The site on CCR4-NOT transcription complex subunit 4 from Trichinella posed a problem of mixed chemistry. A binder had to cover hydrophobic side chains on a set of strands and reach a neighbouring helical region, all among lysines and arginines that are costly to bury without partners. The structures and binding effects described here were computed, and none was measured.

The target sequence: MSEFLESLKKNRKILRVVPGNVVYVLKMPIHLANEHTIRRPEFFGKFGLIERIVIKPFPPILQHITAAVYIKYYNKEDGIKAVALGSKTWPRMKISFGGMRYCNAFLDNMRCENELCNYWHCLEDKEAHFTVRELNKGKISQYSKKLISEYFQKLEMHESRKPRMM

The starting design, a 65-residue minibinder: QYDKIMEKLEKLEPFKYQVFNDLFEDFLKEQGLKQGKLSDELHEKKLVEFVEELKKAGIDFGVQN

Here is the predicted structure of the unmutated complex.
Amino acid sequence: MSEFLESLKKNRKILRVVPGNVVYVLKMPIHLANEHTIRRPEFFGKFGLIERIVIKPFPPILQHITAAVYIKYYNKEDGIKAVALGSKTWPRMKISFGGMRYCNAFLDNMRCENELCNYWHCLEDKEAHFTVRELNKGKISQYSKKLISEYFQKLEMHESRKPRMM
Amino acid sequence: QYDKIMEKLEKLEPFKYQVFNDLFEDFLKEQGLKQGKLSDELHEKKLVEFVEELKKAGIDFGVQN
């Protein structure tokens, strides 16, 4: 336990955590990339209550003006739902789990005084942690699949617990 | 060259890194390659090639030599 925490502190600059309720959306058309639209129940509000949205318009990388969007849901399951179902709903956008840095104050056992802090403030499971080198090599793919699979397994368990009419 | 690219990627704000990595994944897919299924040697070669392609296209993530 303390060895893991010491490793997080030691490697904080190169370490990323994937909490599951943070979703990165790339290639969002610029006319949709605003807080009001993103929160709509017909758009990303579909998957659950959104705590925070950060929008960064990017210069055209392809032939279209698009934005990169960070969406933090209050509930982890809603972020997982957004990744699992969002790509089917809007195949032109790239929807994936976000990798975050831990807040330095959190790692140092200090109160974070920045109310707008976008860094992470909860210790996550060991398997949710990656170095930037591991992310670059695609190591998040297996973990992403695990989160999505666990979401669908929970749905199946709910279905199997319902009374059978036959 | 690879190590210098990785050092600069580690300094990117996580949001900007996500965009870089997503474009790199697309670059690999266009060549029939899958991120995470490359030997270390091929991965390093492709990352260097990708950064050169970004340079040619005038796209600056601050990772070019």
């Amino acid at each position: 336990m303390s060895e893991f925490l010491e490793s997080l502190k030691k490697n904080r600059k190169i370490l990323r955590v994937v909490p599951g309720n943070v979703v990165y959306v790339l290639k969002m058309p610029i006319h949709l990339a605003n807080e009001h639209t993103i929160r709509r129940p017909e758009f990303f509000g579909k998957f659950g209550l959104i705590e925070r949205i950060v929008i960064k318009p990017f210069p055209p990388i392809l032939q279209h003006i698009t934005a990169a969007v960070y969406i933090k849901y209050y509930n982890k399951e809603d972020g997982i739902k957004a990744v699992a179902l969002g790509s089917k709903t809007w195949p032109r956008m790239k929807i994936s789990f976000g990798g975050m840095r831990y807040c330095n104050a959190f790692l140092d056992n200090m109160r974070c005084e920045n109310e707008l802090c976008n860094y992470w403030h909860c210790l996550e499971d060991k398997e949710a942690h990656f170095t930037v080198r591991e992310l670059n090599k695609g190591k998040i793919s297996q973990y992403s699949k695990k989160l999505i699979s666990e979401y669908f397994q929970k749905l199946e368990m709910h279905e199997s617990r319902k009374p059978r009419m036959m | 060259q690879y190590d210098k690219i990785m050092e600069k990627l580690e300094k990117l704000e996580p949001f900007k890194y996500q965009v870089f990595n997503d474009l790199f994944e697309d670059f690999l897919k266009e060549q029939g390659l899958k991120q995470g299924k490359l030997s270390d040697e091929l991965h390093e070669k492709k990352l260097v090639e990708f950064v050169e392609e970004l340079k040619k296209a005038g796209i600056d993530f601050g990772v070019q030599n």

The first variant had glutamine in place of Glu25, in the binder's second helix, and the prediction was better binding. The glutamate had formed a salt bridge with the target's Lys94, and the amide hydrogen-bonded to the same lysine. The binder's Asp22 and Asp26 had also paired with Lys94 at the start, so a neutral partner may have relieved crowding of negative charge. This became the running best.

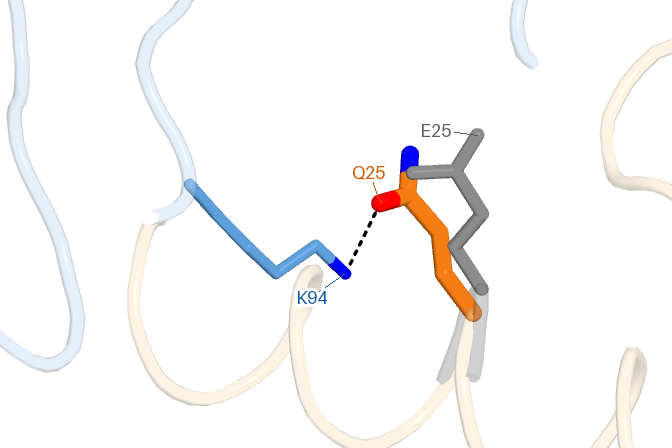
Glutamine in place of Glu25 beside Lys94, with the old side chain in gray, the new one in orange and target residues in blue. The close-ups each come from a single predicted structure, whose polar contacts are dashed; the text goes by what most predictions agree on, which may be fewer bonds.

With tryptophan in place of Asp40, in the third helix, the modelled result was a loss of binding. The aspartate's salt bridge to the target's Lys137 disappeared, and the binder adopted a different pose in which the indole only grazed the target's Pro60 and Ile61. That charge pair may have helped to set the orientation, and Asp40 stayed.

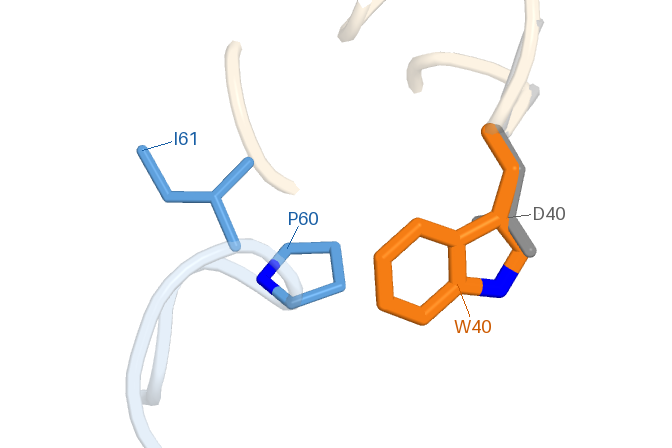
Tryptophan in place of Asp40 near target Pro60 and Ile61, with the old binder laid onto the new pose.

Predicted affinity decreased with phenylalanine in place of Gln18, in the second helix. Both side chains rested against the target's Tyr24. Contacts appeared elsewhere, including binder Pro14 with target Arg16, but binder Phe15 lost target Val54. The ring may have unsettled the neighbouring packing, and it was not kept.

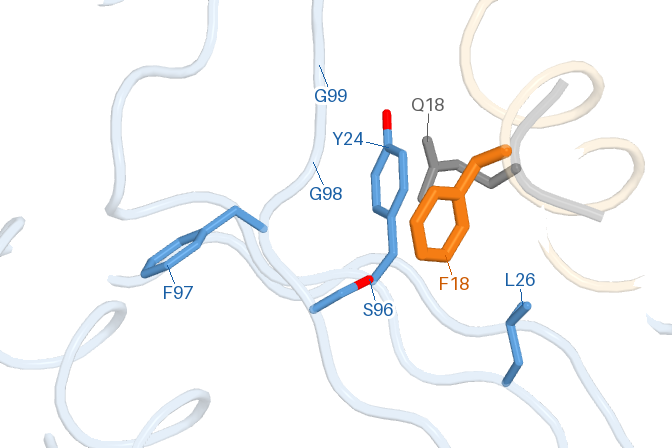
Phenylalanine in place of Gln18, with target Tyr24, Leu26 and Ser96 through Gly99.

Leucine in place of Phe15, in the same helix, was computed to come out about level with the running best. The ring had lain against the target's Tyr24, Val54, Lys56, Ala68, Val69 and Tyr70, and leucine covered the same patch apart from Val54 and Tyr70. Hydrophobic bulk apparently mattered more than aromaticity. Phe15 was retained.

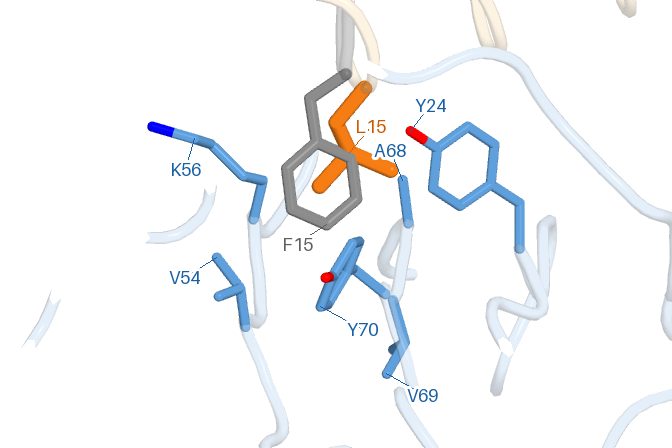
Leucine in place of Phe15 among target Tyr24, Val54, Lys56, Ala68, Val69 and Tyr70.

Carrying phenylalanine in place of Glu10, in the first helix, the binder formed a far weaker predicted interaction. The glutamate had touched the target's Ile14 and Val132 and paired with Arg133, while its backbone hydrogen-bonded to Arg16. The pose changed, leaving the ring against target Lys27, Phe58 and Pro59 and its backbone bonded to Lys94. Glu10 had probably been an anchor, and it stayed.

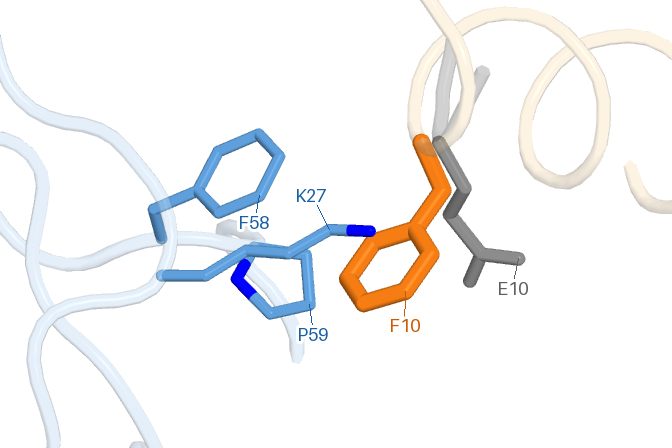
Phenylalanine in place of Glu10 near target Lys27, Phe58 and Pro59, with the old binder laid onto the new pose.

The computed effect of histidine in place of Asp3, early in the first helix, was reduced binding. Aspartate had made a salt bridge with the target's Arg133, whereas histidine found no lasting partner. The binder's Glu10 also lost its bridge to that arginine, which seemingly outweighed a new hydrogen bond from binder His43 to the backbone of target Asn136. The substitution was dropped.

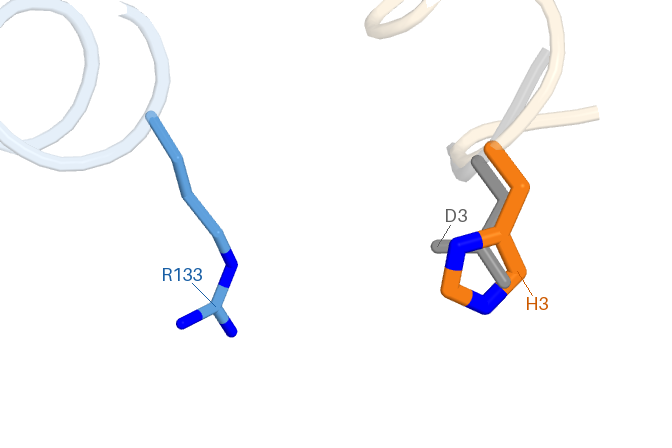
Histidine in place of Asp3, with target Arg133.

For asparagine in place of Asp60, in the binder's terminal loop, the prediction was essentially no change. Neither residue held a persistent contact with the target, so the charge presumably mattered little there. The running best was left alone.

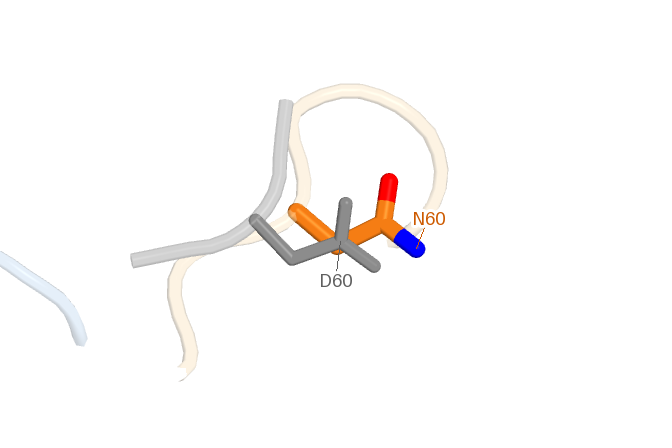
Asparagine in place of Asp60, with no target residue close enough to be drawn.

With phenylalanine in place of Tyr17, in the second helix, the modelled result was improved binding. Tyrosine had leaned on the target's Val132 and Leu135 and hydrogen-bonded to the backbone of Asn136; phenylalanine gave up that bond but lay against all three. The binder's Asn21 now bonded to Asn136 and the Leu135 backbone, although the first helix lost contacts, including the Asp3 salt bridge. Removing the hydroxyl may have let the second helix settle closer. This substitution was carried forward.

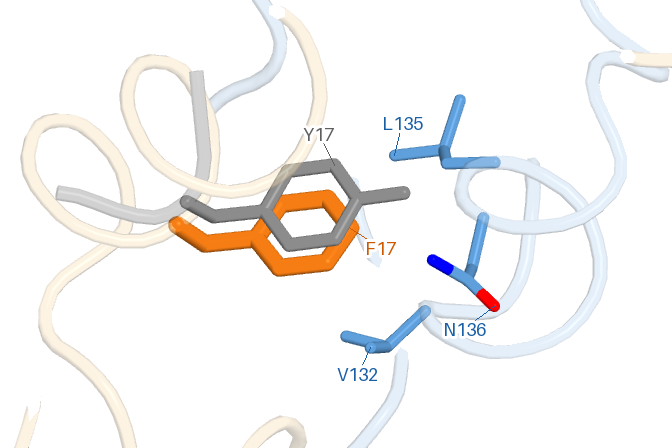
Phenylalanine in place of Tyr17, with target Val132, Leu135 and Asn136.

Predicted affinity increased with serine in place of Gly36, in the loop between the second and third helices. Glycine had made a backbone hydrogen bond with the target's Lys137, while serine sat against Gly138. Hydrogen bonds also appeared from the binder's Leu12 backbone, Gln18 and Asp22 to the target's Arg16, Gly99 backbone and Ser96, respectively. A less flexible loop may have seated the whole binder better, and Ser36 joined the running best.

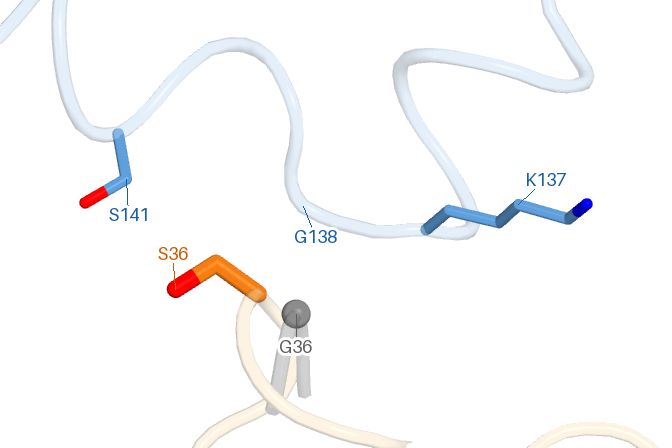
Serine in place of Gly36, with target Lys137, Gly138 and Ser141.

Tyrosine in place of Asp22, in the second helix, came out about level with the running best in the prediction. Aspartate had touched the target's Lys94 and hydrogen-bonded to Ser96; the ring spread over Leu26, Lys27 and Lys94. The wider contact may have been offset by lost interactions, including the new bonds from binder Leu12 and Gln18. Asp22 remained.

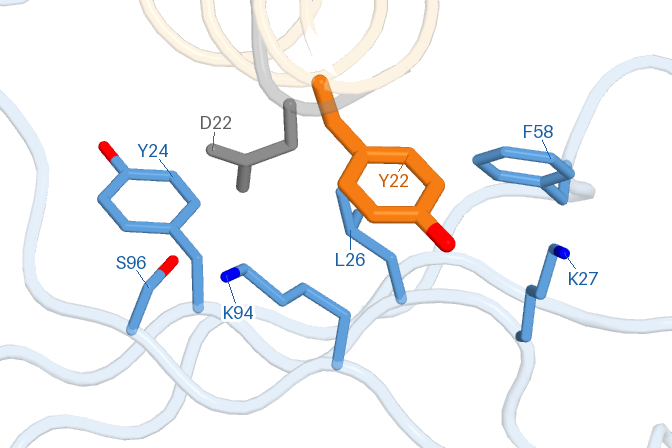
Tyrosine in place of Asp22, with target Tyr24, Leu26, Lys27, Phe58, Lys94 and Ser96.

Carrying lysine in place of Phe24, also in the second helix, the binder made a far weaker modelled interaction. The ring had only brushed the target's Asn136, and lysine gained a hydrogen bond to that residue's backbone, but binder Leu12 and Pro14 lost their hold on target Arg16. So faint an original contact hardly explained the drop; the phenylalanine may have supported the binder's own fold. It was kept.

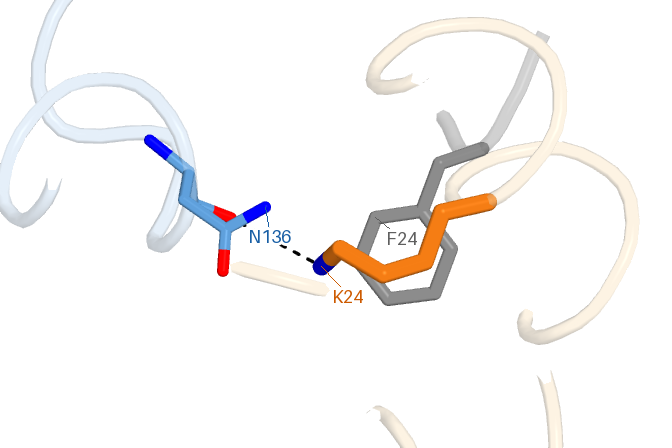
Lysine in place of Phe24, with target Asn136.

The computed effect of alanine in place of Ser36 was negligible. Both loop residues nestled against the target's Gly138, suggesting that the earlier gain came from having a small side chain and did not need the hydroxyl. Serine stayed.

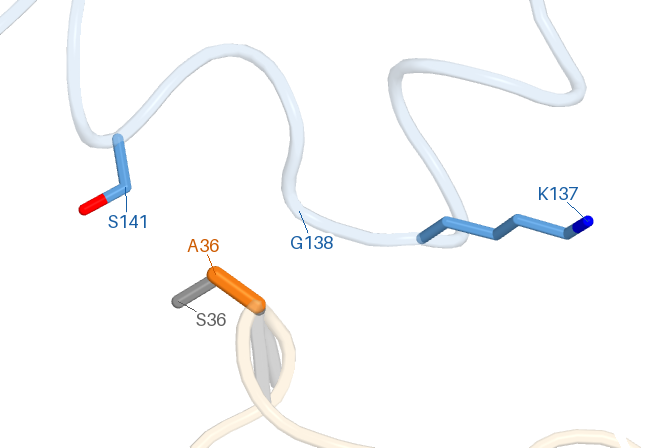
Alanine in place of Ser36, with target Lys137, Gly138 and Ser141.

For glutamine in place of Phe24, the prediction was worse binding. The amide hydrogen-bonded to the target's Asn136, which the ring had scarcely reached, yet binder Leu12 and Asp22 lost their bonds to target Arg16 and Ser96. As with lysine, a new polar contact did not make up for the ring, consistent with a structural role for Phe24, which was again retained.

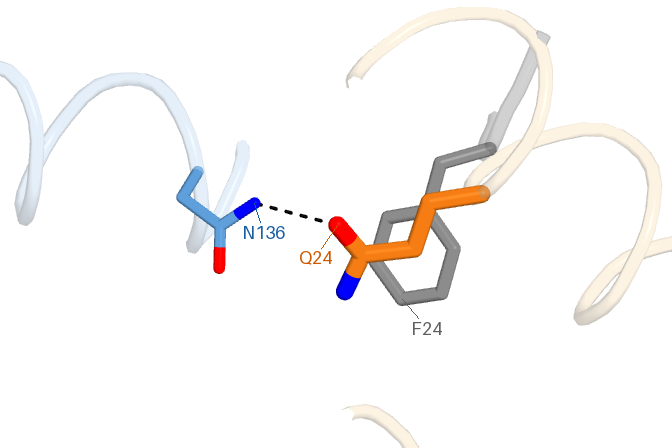
Glutamine in place of Phe24, with target Asn136.

With glutamate in place of Gln35, in the loop after the second helix, the modelled result was a loss of binding. Glutamine had hydrogen-bonded to the backbone of the target's Asn136 and lain along Asn136, Lys137 and Gly138. Glutamate kept only the latter two, and binder Ser36 slipped off Gly138. A carboxylate cannot donate a hydrogen bond to a backbone carbonyl, which was probably the amide's job. Gln35 stayed.

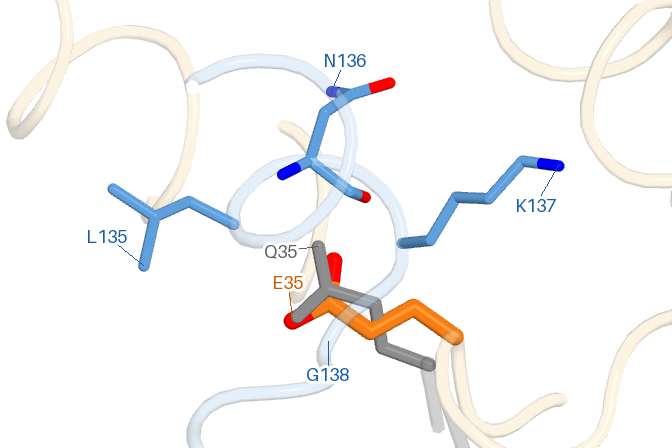
Glutamate in place of Gln35, with target Leu135 through Gly138.

Predicted affinity fell sharply with tyrosine in place of Phe17, a reversion made with Ser36 now present. The ring still touched the target's Val132, Leu135 and Asn136, and the tyrosine added hydrogen bonds to Asn136. However, binder Asn21 lost its bond to the Leu135 backbone, and binder Leu12 and Gln18 lost theirs to target Arg16 and Gly99. The hydroxyl again seemed to interfere with the seating of the helix, so Phe17 remained.

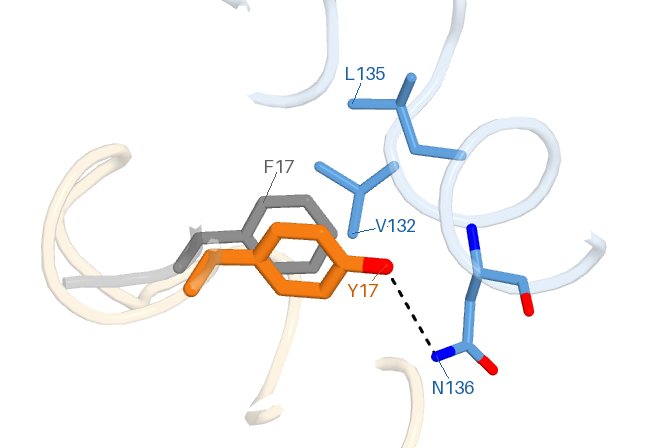
Tyrosine in place of Phe17, with target Val132, Leu135 and Asn136.

Serine in place of Asp22 was computed to come out roughly level with the running best. It stayed against the target's Lys94 and exchanged the hydrogen bond to Ser96 for one from its own backbone to that lysine. With aspartate, tyrosine and serine faring alike, this position appeared to demand neither charge nor bulk. Asp22 was left in place.

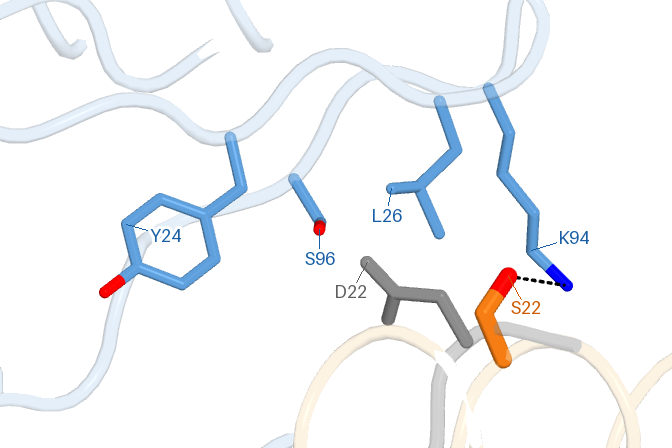
Serine in place of Asp22, with target Tyr24, Leu26, Lys94 and Ser96.

Carrying threonine in place of Gln35, the binder formed a weaker predicted interaction. The shorter side chain touched only the target's Lys137, losing Gly138 and the hydrogen bond to the Asn136 backbone, and binder Glu10 lost its salt bridge to target Arg133. Taken with glutamate, this suggested that the position needed both reach and a hydrogen-bond donor. Threonine was not adopted.

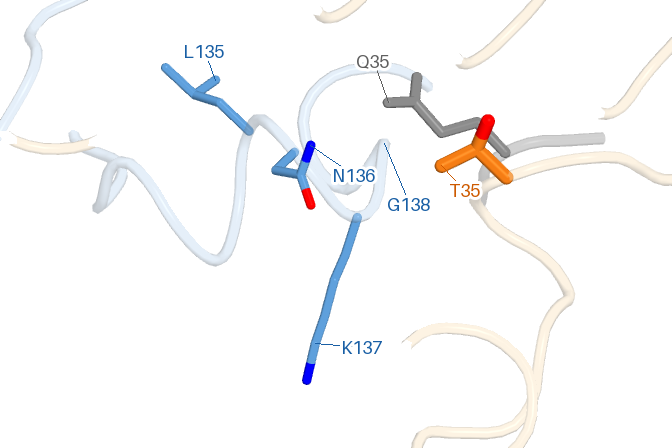
Threonine in place of Gln35, with target Leu135 through Gly138.

The best design overall therefore carried Phe17, Gln25 and Ser36. It was predicted to bind far better than the starting design, with a confidently modelled interface.

Its sequence: QYDKIMEKLEKLEPFKFQVFNDLFQDFLKEQGLKQSKLSDELHEKKLVEFVEELKKAGIDFGVQN

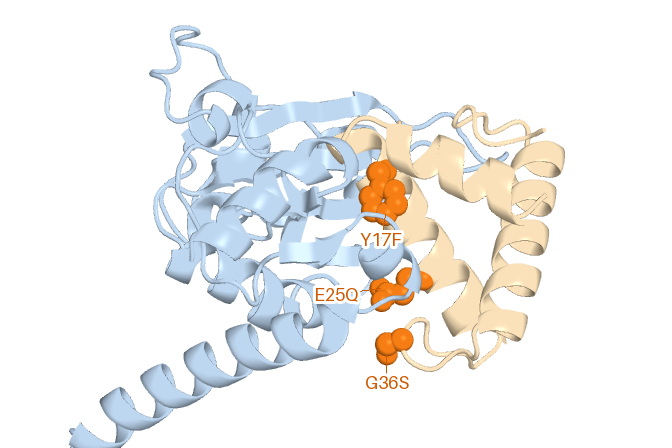
The final complex, with the target in pale blue, the binder in pale orange and the side chains that differ from the start as orange spheres.

Against this target, the predictions favored a binder whose second helix bridged two hydrophobic patches. They called for a bulky nonpolar residue at binder position 15, over the target's Tyr24 and Ala68, and for phenylalanine without a hydroxyl at 17, against target Val132 and Leu135. Around that core they favored acids at binder positions 3, 10 and 40 on the side facing target Arg133 and Lys137, although Asp3 made no lasting contact in the final model. Glutamine suited binder position 18 beside target Tyr24, position 25 beside Lys94 and position 35 at the Asn136 backbone, while serine or alanine suited 36 against Gly138. Binder positions 22 and 60 tolerated the changes tried. The substitutions to avoid were aromatic rings at 3, 10, 18 or 40, a shorter or acidic side chain at 35, and polar replacements for the binder's Phe24, even when they offered a new hydrogen bond.